Q: The target is a DUF1127 domain-containing protein from Aliiroseovarius sp.

Target sequence: MAYAISATHGLAHVIADALNTAIDTVATAVKNRIDYNKMVRELEALGPRELDDIGIAPWQIHEIAQESVYGR

Starting binder: SPSAEIIAAITNSITTNLRANLRRNARERLEFRERLRARLPERARALREILDRLDRDDDDDDDDDAIIERFASIAEIIATRVIAALA

A: All structures and binding outcomes discussed here are computed predictions, not measurements.

Q: Is F71M/L86Y in the binder affinity-enhancing, affinity-reducing or affinity-neutral?

A: Affinity-neutral, by prediction. Binder M71 covers target I23, V26 and A27 as F71 does, suggesting that a flexible hydrophobic chain can replace the ring. Binder Y86 gives up leucine's contact with target L11. The starting binder remains the parent, the design that receives the next mutations.

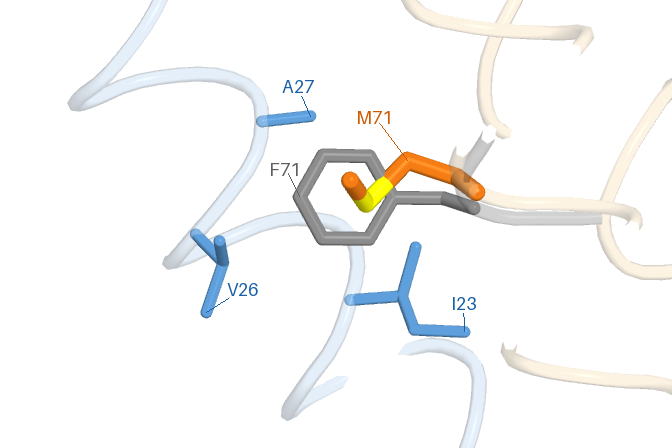
F71M beside target I23, V26 and A27, with the old side chain gray, the new one orange and target residues blue. In every panel, a dashed line is a polar contact in that particular model; a bond that most other predictions lack is treated as absent in the text.

Q: Is R29H/V82I bad news for binding?

A: No, the prediction is good news. In the binder's first helix, H29 trades arginine's salt bridge to target D35 for a hydrogen bond, keeps the bond to target N32 and adds one to the backbone of target V69. In the third helix, I82 meets target I15 as valine does, perhaps more snugly. Either mutation could be responsible, and both enter the new parent.

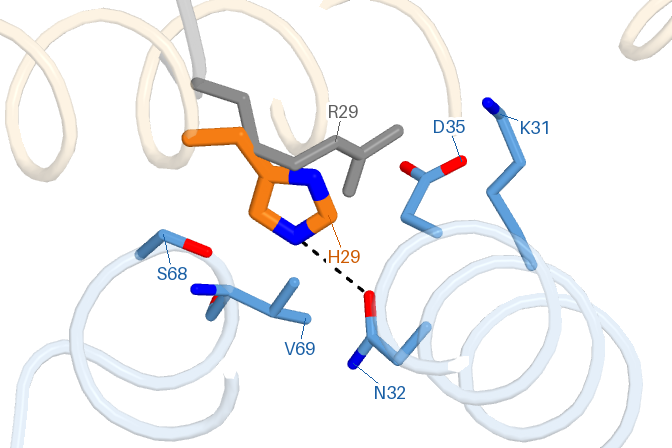
R29H among target K31, N32, D35, S68 and V69.

Q: I only have budget for variants that improve binding. Does L47K qualify?

A: It doesn't; predicted binding goes down. L47, in the binder's second helix, rests against target I54, whereas lysine only grazes target E50. Binder I50 also slips off target M39 and E42. A charge seems to unsettle this largely hydrophobic patch.

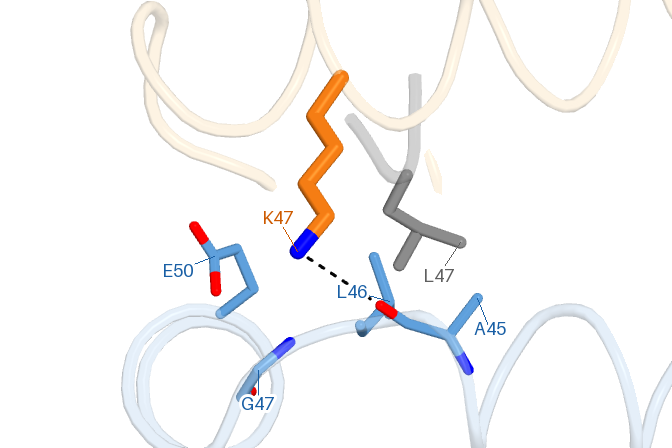
L47K near target L46 and E50, with the old binder overlaid on the new pose.

Q: How would you categorise F32N?

A: As affinity-enhancing in the model, so it joins the parent. Binder F32 lies across target S68 through G71, at the end of a helix. Asparagine still touches target S68 and G71 and hydrogen-bonds to the backbone of V69. Helix ends expose unpaired backbone groups, which may be why an amide suits this spot.

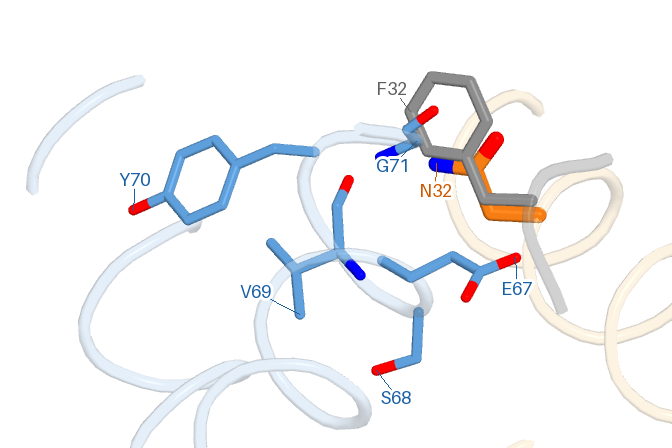
F32N beside target S68, V69, Y70 and G71.

Q: Does I10T/L54H spell bad news?

A: Yes, very bad: the model finds no reliable binding arrangement. In the parent, binder I10 nestles among target A12, I15 and A16, and binder L54 meets target M39. Both mutations add polarity at hydrophobic contacts, but this variant cannot separate their effects.

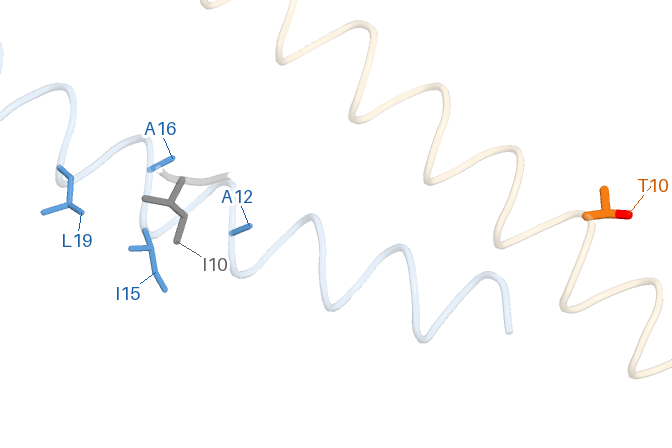
I10T overlaid on the parent's pose, near target A12, I15, A16 and L19.

Q: Does P41Q/I50L earn a place in my budget?

A: It doesn't; predicted binding falls sharply, leaving no trustworthy complex. The parent's loop residue P41 only brushes target I54, while its I50 fits among target M39, E42, L43 and L46. Leucine's different branching might fit poorly, or losing proline might loosen the loop.

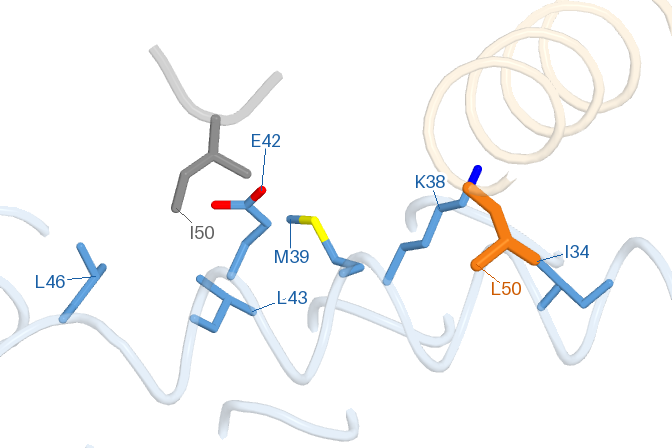
I50L placed on the parent's pose, among target M39, E42, L43 and L46.

Q: Which category does P2L/H29R fall into?

A: Affinity-neutral, as computed, so the parent stays. Binder L2 reaches target T8, where proline has no lasting contact. Binder R29 regains the salt bridge to target D35, but loses the backbone bond to target V69 and sits near the positive target K31. These changes may cancel.

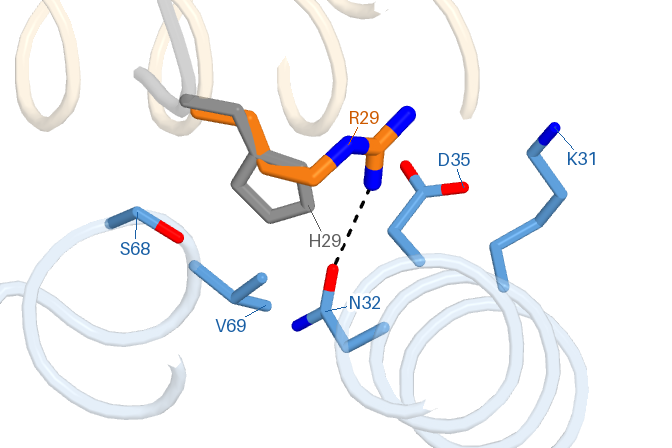
H29R beside target K31, N32, D35 and V69.

Q: Is P41Y/R43N bad news for the binder?

A: Yes, predicted binding is far worse, and the binder's placement becomes uncertain. The parent's R43 leans on target D53 and hydrogen-bonds to its backbone, which asparagine may be too short to do. Both variants replacing binder P41 fare badly, hinting that loop shape matters, though neither changes it alone.

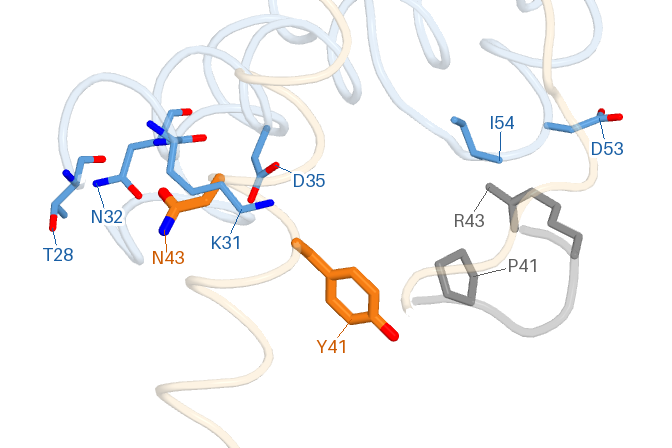
P41Y/R43N overlaid on the parent's pose, with target residues including D53 and I54.

Q: Does P2L/I14V qualify as an improvement worth funding?

A: It doesn't; modelled binding is flat. Binder I14 touches target L19, N20 and I23, while the smaller valine keeps only I23. Binder L2 picks up target T8 and binder L18 meets target I23, with no net benefit.

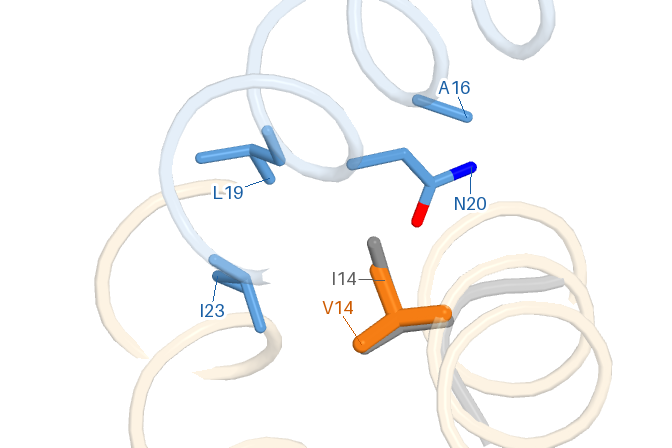
I14V near target A16, L19, N20 and I23.

Q: Does L47N/D64E enhance affinity, reduce it or leave it alone?

A: It reduces predicted affinity. Binder N47 loses leucine's contact with target I54, and binder E64 loses aspartate's salt bridge to target K31. As with L47K, binder I50 leaves target M39 and E42, suggesting that L47 supports the neighboring packing, although D64E may contribute.

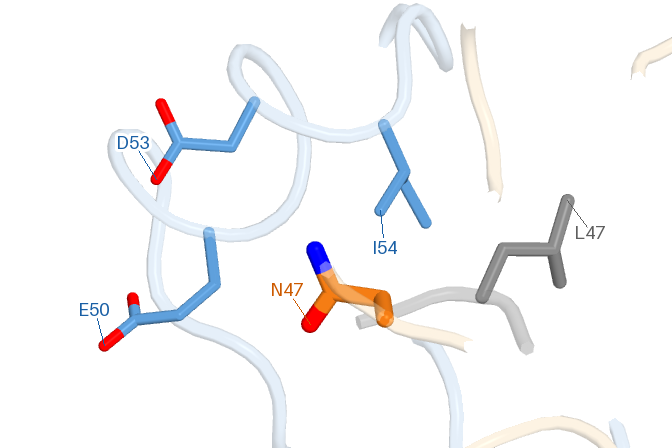
L47N near target E50, D53 and I54, with the old binder overlaid on the new pose.

Q: Is F71L bad news?

A: No, the prediction is neither good nor bad. Leucine in the binder's third helix covers target I23, V26 and A27, just as phenylalanine does. This patch apparently needs no aromatic ring.

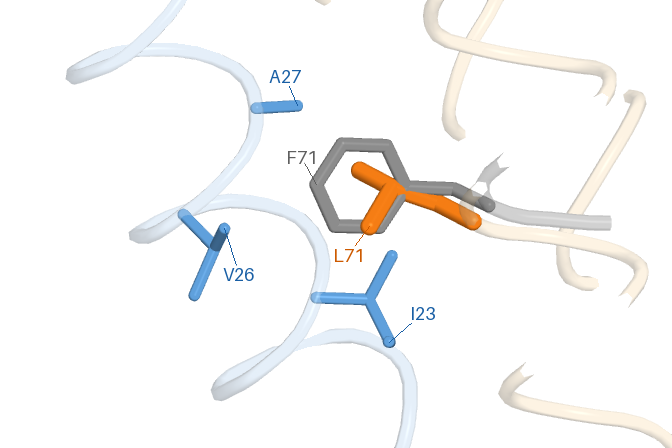
F71L against target I23, V26 and A27.

Q: Would A44L/F71D make the cut for my budget?

A: It wouldn't; expected binding drops steeply, with no dependable docking. The parent's small A44 sits against target I54, where leucine could be crowded. F71D would press a charge onto the hydrophobic target I23, V26 and A27. Either could explain the loss.

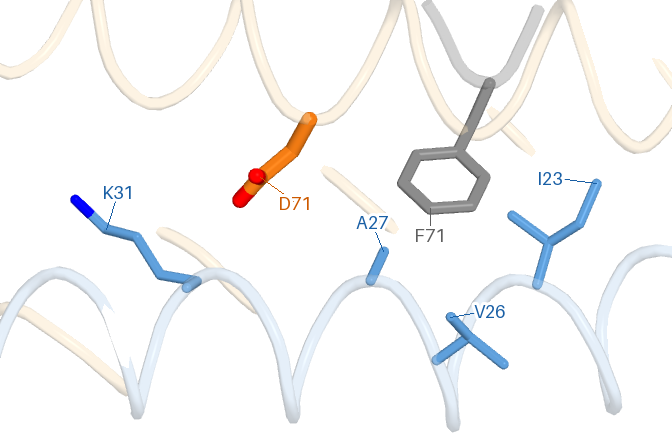
F71D placed on the parent's pose, near target I23, V26, A27 and K31.

Q: How does H29R/F71M classify?

A: Affinity-neutral in the prediction. Binder R29 again exchanges the backbone bond to target V69 for a salt bridge to target D35. Binder M71 keeps target I23 but loses V26 and A27. The parent still carries R29H/F32N/V82I.

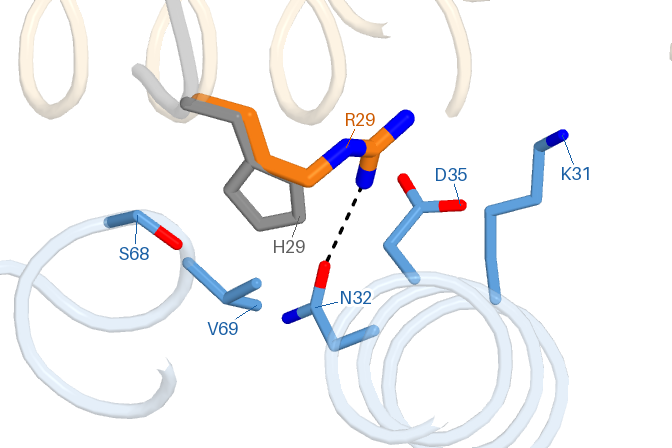
H29R with target K31, N32, D35, S68 and V69.

Q: Should I expect bad news from H29R/L54H?

A: No, good news: predicted binding improves, and this becomes the parent. Binder H54 keeps leucine's contact with target M39, adds target K38 and hydrogen-bonds to target D35 and E42. Binder D57 gains a salt bridge to target K38, while binder R29 lacks histidine's hydrogen bonds to target D35 and V69.

The other H29R variants are neutral, so L54H is the likelier cause, though it is not isolated. That also casts suspicion on I10T in the earlier I10T/L54H.

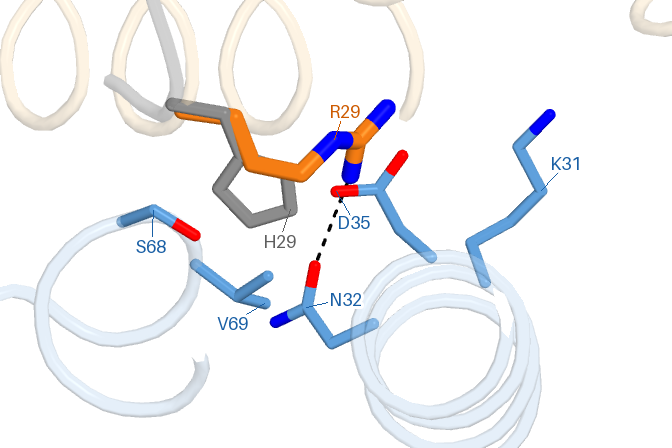
H29R amid target K31, N32, D35, S68 and V69.

Q: Does P2L/N25A qualify for funding?

A: It doesn't; computed binding holds level. Binder A25 loses asparagine's hydrogen bond to target N32 and only skims target T28, while binder L2 again reaches target T8. The bond may be dispensable, or its loss offset.

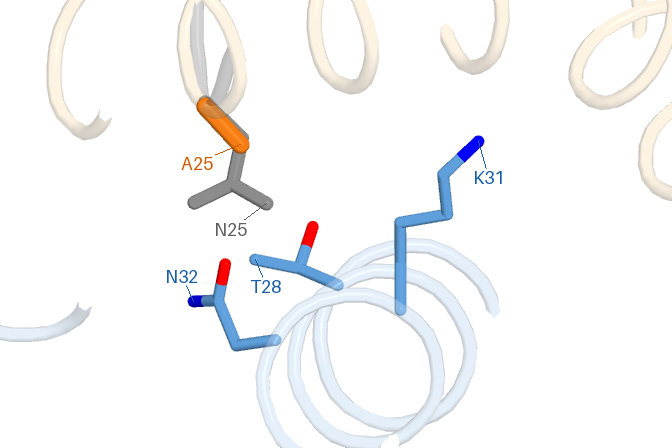
N25A near target T28, K31 and N32.

Q: What category fits S13E/I14V?

A: Affinity-neutral, as modelled. Binder S13 hydrogen-bonds to target N20, whereas glutamate bonds to target H13. Binder V14 touches target A16 and L19 instead of isoleucine's L19, N20 and I23. The contacts seem to be redistributed without much gain or loss.

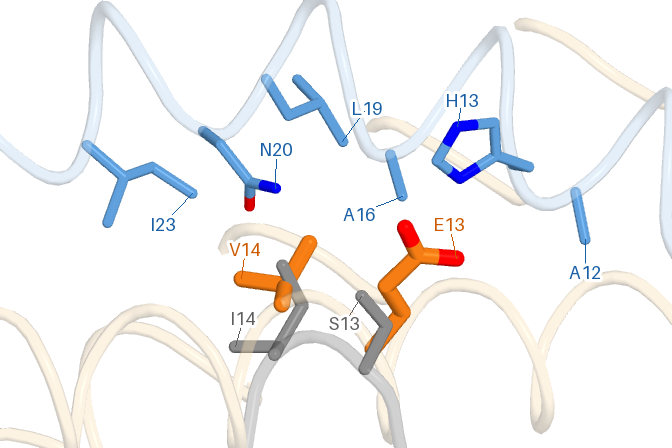
S13E/I14V beside target H13, A16, L19, N20 and I23.

Q: Is I14E bad news for binding?

A: Yes, very bad in the prediction, which yields no convincing complex. Binder I14 sits against target L19, N20 and I23. Glutamate there would probably have to shed water with no positive partner to compensate.

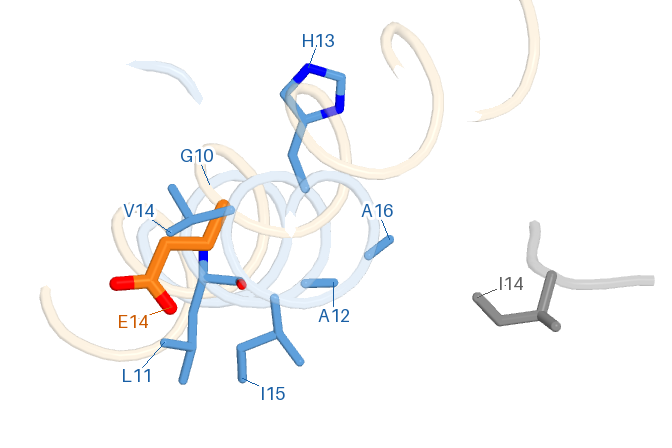
I14E overlaid on the parent's pose, with target G10 through A16.

Q: Does I14V alone meet my budget rule?

A: It doesn't; predicted binding is about the same. Binder V14 keeps target I23 and lets go of target L19 and N20. Set beside I14E, this suggests that staying hydrophobic matters more here than exact size.

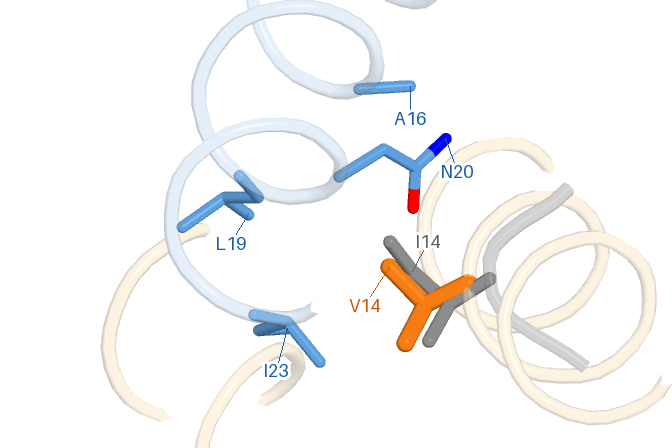
I14V alongside target A16, L19, N20 and I23.

Q: Which design is best overall?

A: The current parent, predicted to bind far better than the start. It carries F32N/L54H/V82I, with position 29 back to arginine.

Final binder: SPSAEIIAAITNSITTNLRANLRRNARERLENRERLRARLPERARALREILDRHDRDDDDDDDDDAIIERFASIAEIIATRIIAALA

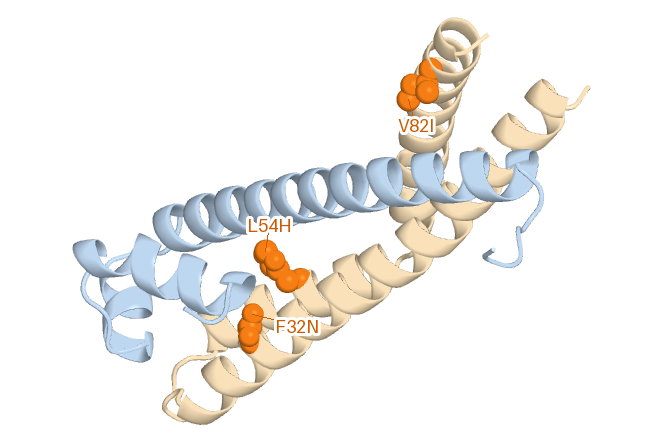
The whole final complex, with the target pale blue, the binder pale orange and side chains that differ from the start as orange spheres.

Q: What does this target want from a binder?

A: The predictions favor a hydrophobic face, made of binder I10, I14, F71, I78 and I82, along the target helix from A12 to A27. Binder position 14 tolerates valine, and 71 tolerates leucine or methionine. A second patch appears to need hydrophobic side chains too, with binder L47 against target I54 and binder I50 against target M39 and L46.

Polar side chains are favored where they find partners: asparagine at binder position 32 for the backbone of target V69, and probably histidine at 54 for target D35 and E42. Binder position 29 accepts arginine or histidine.

The predictions argue against glutamate at binder position 14 and lysine at 47. Less certainly, because the mutations come in pairs, they disfavor polar residues at 10 and 47, aspartate at 71, leucine at 50 and changes to the loop at P41, R43 and A44.